# Nanobody design against Fra a 1.06-like

The target is the major strawberry allergen Fra a 1.06-like, from Myrtales.

Target sequence: MGVTCFSQEFTTSVSPSRMFKALVLESHNLIPKIVPQGIKSIEFVEGDGGVGSIKQTNFPEGGHFKCLKHRIDAIDTMNFICKYTLIEGDIIFDKLEKVVYEVKFEASSTGGCVCKMTSEYI

Starting nanobody, numbered sequentially rather than by an antibody scheme: EVQLQESGGGLVQAGGSLRLSCAASGRTDSIIIMGWFRQAPGKEREFVAEIRFITGSIYYADSVKGRFTISRDNAKNTVYLQMNSLKPEDTAVYYCAAAAEFIGFIDYWGQGTQVTVSS

Predicted starting complex, target first:
């Protein structure tokens, strides 16, 4: 079976460093507050947030997901890049082994941030 | 943002059929699962059916297997629920749901369409 890849990007008025802090470094504290209707909680079940840590995302009842686990593969705080892998959860239960992600936050020409995410379904 | 719009609900006699549609709009390129949930009065919302876009896998709740069929328009982000051999127990508001992969995974919900099955 081949690999299925997707790429997405979005822009925001918030700087790359602030976006990286919110969505990568402080995601366990901030994302549940930003989107409480979609994310119940995020916790580290292994590690403290560095490379090799495992993050568990818990979802509200009655939707498509109950929980997912991601392993942090790489963090580049100078270039605002994070690589992480979905290793457990409802997405990979079926016919997938894992999903590998890279997210990058770059300065926008208009003073904010361009967030680029790639995903590889394996 | 993803917006979902259901249609096709209505009143039908037991044994009859209805076809529900759900059209997705907005940032639809991030959608990886679409499906249907339903909620009867006084009950919790329950899963009915889903189709997973990456693998093509289709899942049904046991209570609807063999009677309901979910399908997808190959061209776009529209899914259908063909409901045959309807029973009074199928009476509920039917919600379209989409799981989108953005930063994390987020469920989006339609406003619901009423299906009423009379005896």
């Amino acid at each position: 079976m081949g690999v299925t890849c997707f790429s997405q990007e979005f822009t925001t008025s918030v700087s790359p460093s602030r976006m990286f802090k919110a969505l990568v470094l402080e995601s366990h504290n901030l994302i549940p507050k930003i989107v409480p209707q979609g994310i119940k909680s995020i916790e580290f079940v292994e590690g403290d947030g560095g490379v090799g840590s495992i993050k568990q995302t818990n979802f509200p009842e009655g939707g498509h997901f109950k929980c997912l686990k991601h392993r942090i593969d790489a963090i580049d705080t100078m270039n605002f890049i994070c690589k992480y892998t979905l290793i457990e959860g409802d997405i990979i239960f079926d016919k997938l082994e894992k999903v590998v992600y890279e997210v990058k936050f770059e300065a926008s020409s208009t003073g904010g941030c361009v967030c680029k995410m790639t995903s590889e379904y394996i | 943002e993803v917006q979902l719009q259901e249609s096709g609900g209505g009143l039908v006699q037991a044994g009859g059929s209805l076809r529900l549609s759900c059209a997705a709009s907005g940032r639809t390129d991030s959608i990886i699962i679409m499906g249907w949930f339903r909620q009867a009065p006084g009950k919790e919302r329950e899963f009915v059916a889903e189709i997973r876009f990456i693998t093509g896998s289709i899942y049904y709740a046991d209570s609807v297997k063999g009677r309901f069929t979910i399908s997808r328009d190959n061209a776009k982000n529209t899914v259908y629920l063909q409901m045959n051999s309807l029973k009074p127990e199928d009476t509920a508001v039917y919600y379209c749901a989409a799981a989108a992969e953005f930063i994390g995974f987020i469920d989006y919900w339609g406003q619901g369409t009423q299906v009423t099955v009379s005896s």

All structures and effects described here are computed predictions, not measurements.

## Design 1

What does p.Ile103Lys do in the binder's CDR3?

Result: It is predicted to diminish binding. Ile103 rests against the target's helical Leu23, whereas the lysine version has no reliable placement on the target. A charge is probably unwelcome beside this nonpolar residue. The starting sequence remains the working design.

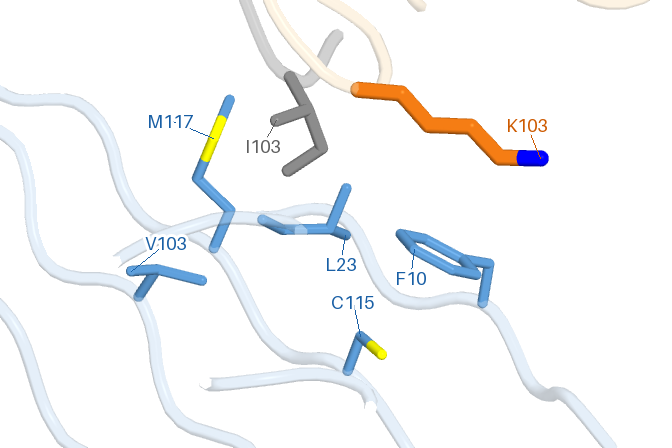
Replacement p.Ile103Lys near target Leu23 and Val103, with the old side chain gray, the new one orange and target residues blue. These views use one predicted model apiece and draw its polar contacts as dashes; some don't hold up in repeat predictions, and the text doesn't count them.

## Design 2

How does p.Ile32Gln in CDR1 fare together with p.Phe105Leu in CDR3?

Result: The pair is predicted to be neutral. Ile32 only grazes target Ile91 and Tyr121, while glutamine hydrogen-bonds to Tyr121. Leu105 keeps the phenylalanine's contacts with target Phe65 and Leu68 but gives up Phe59 and Ile91. The separate effects are unknown, and neither replacement is kept.

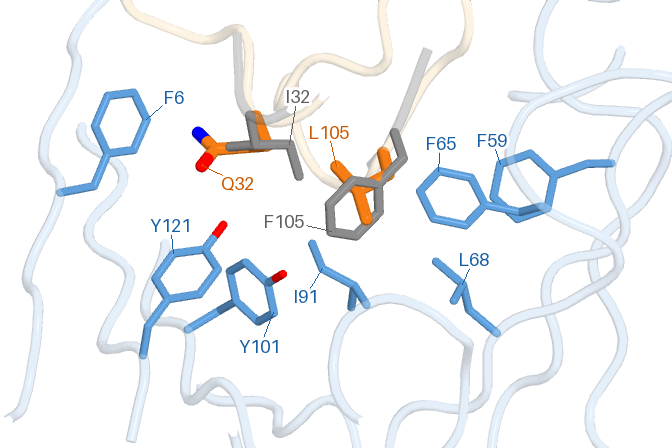
Replacements p.Ile32Gln and p.Phe105Leu with target Phe59, Phe65, Leu68 and Tyr121.

## Design 3

What happens with p.Phe105Pro alone?

Result: The modelled interaction gets much stronger. Like leucine, proline contacts target Phe65 and Leu68 and lets go of Phe59 and Ile91, so these contacts hardly explain the gain. Its ring restricts the backbone and may favor a useful CDR3 shape. Binder Ile32 also settles against target Phe6 and Tyr121. Pro105 enters the working design.

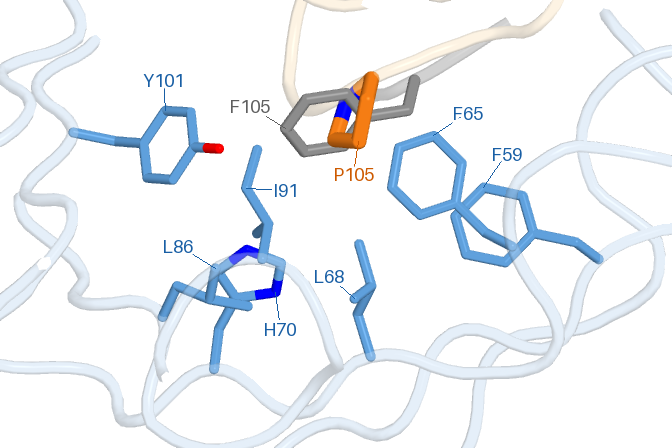
Replacement p.Phe105Pro with target Phe59, Phe65, Leu68 and Ile91.

## Design 4

How does the target respond to p.Glu50Thr in CDR2?

Result: This replacement is expected to enhance affinity. Glutamate only brushes the target's loop residue His64, whereas threonine hydrogen-bonds to it. Binder Phe37 and Phe47 gain contact with target Ile92, suggesting that a short, uncharged side chain lets this face sit closer. Thr50 is carried forward.

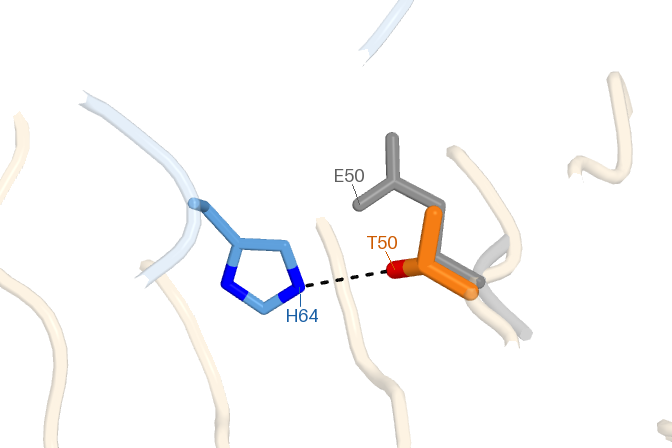
Replacement p.Glu50Thr beside target His64.

## Design 5

What is the effect of p.Ile32Trp in CDR1?

Result: It is expected to hurt binding. Tryptophan retains isoleucine's contacts with target Phe6 and Tyr121, reaches Phe65 and hydrogen-bonds to Tyr121. However, the backbone of binder Ile103 loses its hydrogen bond to target Tyr84, so the bulky ring may disturb the seating of CDR3. Ile32 stays.

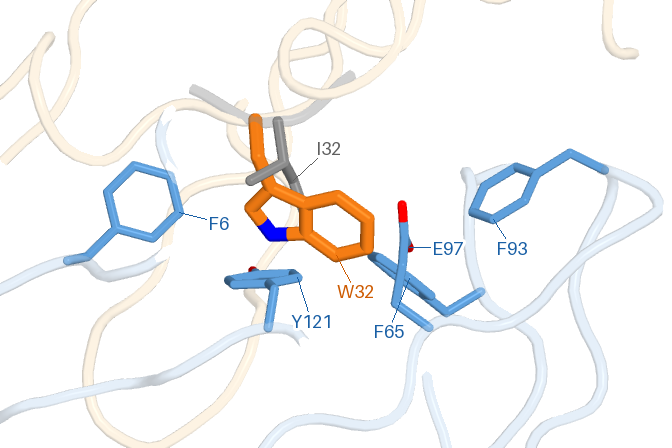
Replacement p.Ile32Trp with target Phe6, Phe65 and Tyr121.

## Design 6

What follows from combining p.Ser30Tyr in CDR1 with p.Asp107Tyr in CDR3?

Result: Together they are predicted to be deleterious. Position 30 trades a hydrogen bond to target Gln8 for packing against Gln8 and Met117. Asp107 hydrogen-bonds to the side chain and backbone of target His64, whereas Tyr107 lies against target Phe59, Phe65 and Phe93 and bonds to the backbone of Asp90 and Ile91.

The binder shifts, and its Phe37 leaves target Gly62 and Gly63. A looser hold on this loop is a plausible cause, though neither replacement can be blamed individually. Both are dropped.

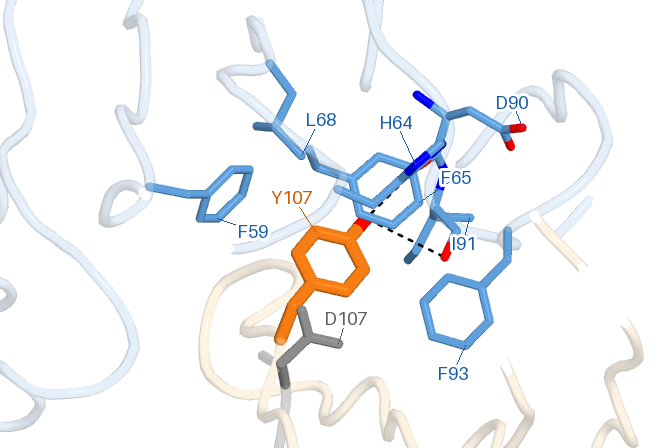
Replacement p.Asp107Tyr with target Phe59, His64, Phe65 and Phe93.

## Design 7

What does the CDR3 reversion p.Pro105Phe do now that Thr50 is present?

Result: It is predicted to diminish binding sharply. Phenylalanine adds target Phe59 to proline's partners, Phe65 and Leu68, but binder Ile32 comes away from target Phe6 and Tyr121. This mirrors design 3 and suggests that overall fit matters more than side-chain reach here. Pro105 stays.

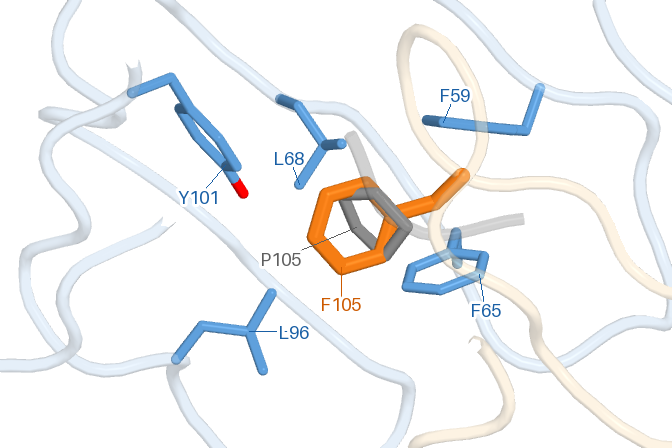
Replacement p.Pro105Phe with target Phe59, Phe65 and Leu68.

## Design 8

How does p.Gly104Phe in CDR3 compare with the working design?

Result: The modelled interaction is essentially unchanged. Glycine scarcely meets target Tyr101, while phenylalanine reaches a mostly nonpolar patch of Leu23, Ser27, Ile31, Ile39 and Ile42. Binder Phe102 gains contacts too, but Ile32 loses its packing against target Phe6 and Tyr121. Gains and losses may cancel, and the replacement is not adopted.

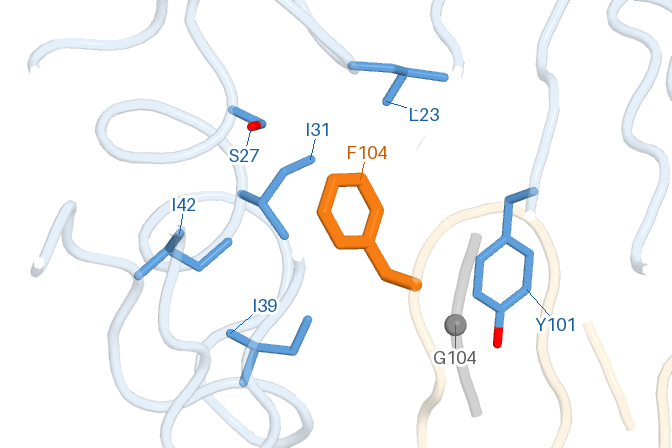
Replacement p.Gly104Phe with target Leu23, Ser27, Ile31, Ile39 and Ile42.

## Design 9

What if p.Gly104Phe is joined by p.Ile33Leu in CDR1?

Result: The combination is predicted to boost binding. Phe104 again meets target Leu23, Ser27, Ile31 and Ile42. Position 33 keeps target His64 and exchanges Phe93 for Phe65, while binder Ile103 gains target Val103.

Since Phe104 alone is predicted to be neutral, leucine makes the difference in this setting, perhaps because its branching suits the His64 loop. Whether it would do so without Phe104 is untested. Both join the working design.

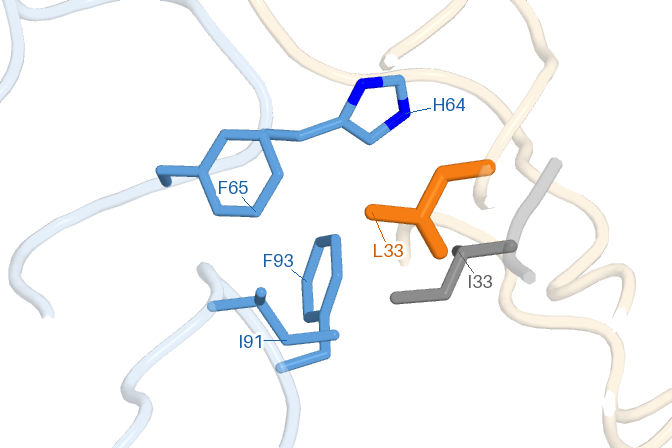
Replacement p.Ile33Leu with target His64, Phe65 and Phe93.

## Design 10

What does p.Ala97Tyr do at the base of CDR3?

Result: It is expected to reduce affinity greatly. Alanine makes only glancing contact with target His64, while tyrosine presses against it and hydrogen-bonds to its backbone. Meanwhile, binder Leu33 loses target Phe65, and binder Phe37 loses Gly62 and Ile92. The large ring probably props the surfaces apart. Ala97 is retained.

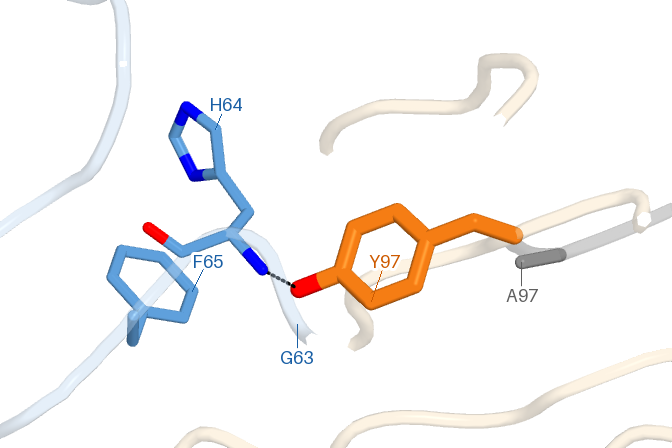
Replacement p.Ala97Tyr with target Gly63, His64 and Phe65.

## Design 11

How does p.Pro105Phe fare alongside Leu33 and Phe104?

Result: The modelled interaction gets weaker. Proline now contacts target Phe59, Phe65 and Leu68, and phenylalanine extends this to Leu96. Yet binder Ile103 separates from target Leu23, and binder Ile106 from Val35. Again, proline seems to position its neighbors better, and it is kept.

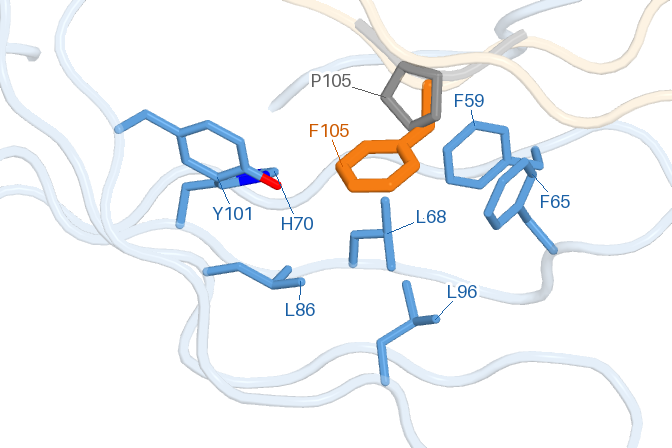
Replacement p.Pro105Phe with target Phe59, Phe65, Leu68 and Leu96.

## Design 12

What is the outcome of p.Gly35Pro at the end of CDR1?

Result: It is predicted to be strongly deleterious. Glycine has no lasting contact with the target, and proline merely skims target His64. Binder Thr55 and Tyr59 find new partners, but Leu33 loses target His64 and Phe37 loses Gly62 and Gly63. Proline may crowd that loop or distort the binder's backbone. The working design is unchanged.

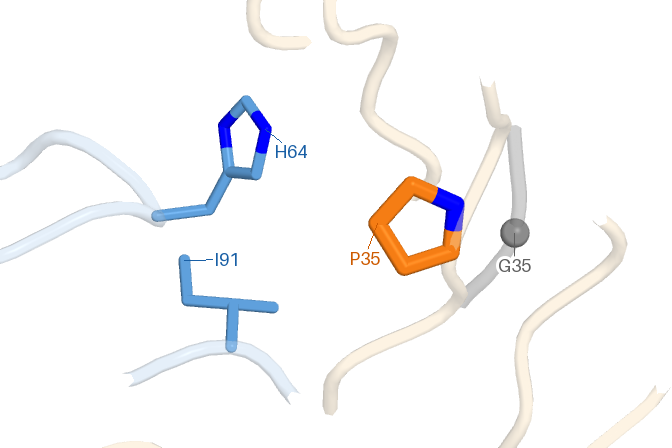
Replacement p.Gly35Pro with target His64 and Ile91, the old binder overlaid on the new pose.

## Design 13

And what about p.Gly35Asp at the same position?

Result: Aspartate is expected to hurt binding. Unlike glycine, it touches and hydrogen-bonds to target His64, but binder Leu33 loses target Phe65, and Phe37 again leaves Gly62 and Gly63. With such different side chains causing the same separation, lack of room is the likeliest explanation. Gly35 remains.

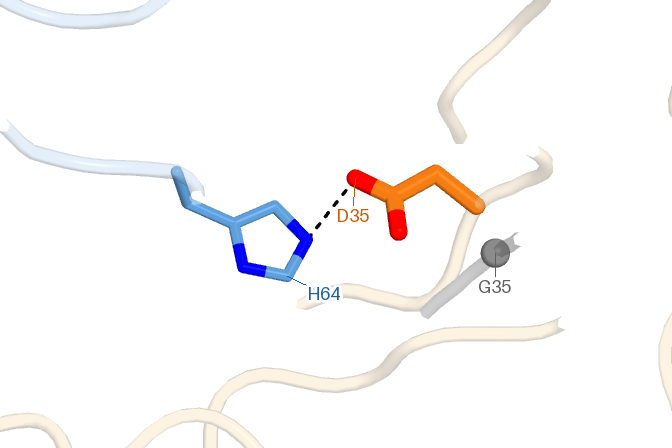
Replacement p.Gly35Asp beside target His64.

## Design 14

What comes of p.Ile32Val in CDR1?

Result: The modelled interaction gets far weaker. By now Ile32 only brushes target Phe65 and Tyr121, and the shorter valine brushes just Tyr121. Binder Ala99 even gains contact with target His64. These small changes do not explain so large a drop. The working design keeps isoleucine.

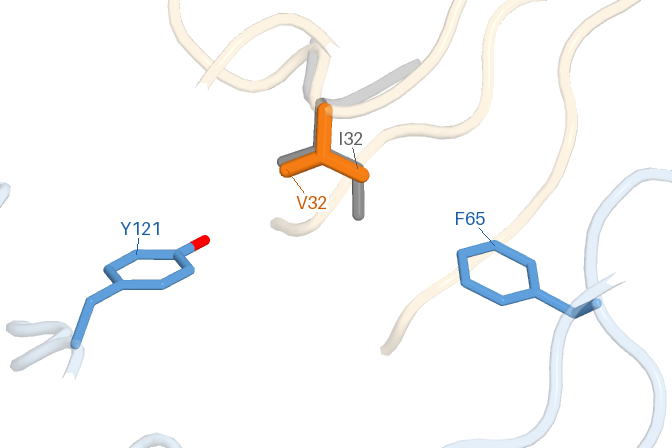
Replacement p.Ile32Val with target Phe65 and Tyr121.

## Design 15

How does p.Ile103Leu in CDR3 perform?

Result: It is expected to reduce affinity. Isoleucine nestles against target Leu23, Val103 and Phe105, while leucine keeps Leu23 and Val103 but misses the phenylalanine. As the two are isomers, shape appears to matter as well as nonpolar character. Ile103 stays.

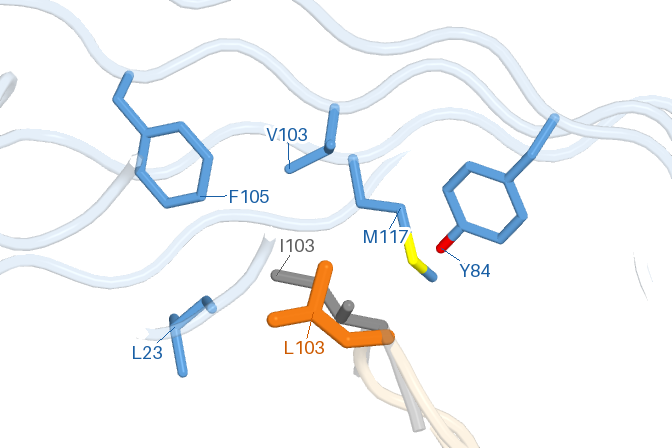
Replacement p.Ile103Leu with target Leu23, Val103 and Phe105.

## The final design

Design 9 is the best overall, carrying p.Ile33Leu, p.Glu50Thr, p.Gly104Phe and p.Phe105Pro. It is predicted to bind far more strongly than the starting nanobody, with a confidently modelled interface.

Final sequence: EVQLQESGGGLVQAGGSLRLSCAASGRTDSIILMGWFRQAPGKEREFVATIRFITGSIYYADSVKGRFTISRDNAKNTVYLQMNSLKPEDTAVYYCAAAAEFIFPIDYWGQGTQVTVSS

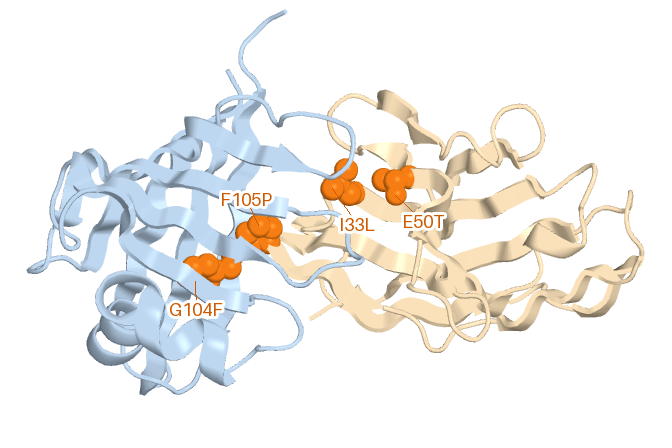
The final complex, with the target pale blue, the binder pale orange and side chains that differ from the start as orange spheres.

## What this target wants

The predictions favor a nonpolar CDR3 of a particular shape. Binder Phe102 lies along target Gln8 to Phe10, and Ile103 meets target Leu23, Val103 and Phe105, where it outperforms lysine and leucine. Binder Phe104 covers target Leu23, Ser27 and Ile31, although its predicted benefit appears only together with Leu33. At binder position 105, beside target Phe65 and Leu68, proline is preferred to phenylalanine in every background tried.

The target's Gly62 to Phe65 loop is the other main anchor. The models favor binder Thr50 and Asp107 hydrogen-bonding to its His64, with Leu33, Phe37 and Trp109 packed around the loop. Binder Gly35 and Ala97 are best left small, and position 32 favors isoleucine over valine or tryptophan. Binder Arg52 also forms salt bridges with target Asp94 and Glu97, though it is never varied.

The predictions argue against a positive charge at binder position 103, crowding near target His64, and any added contact that displaces its neighbors.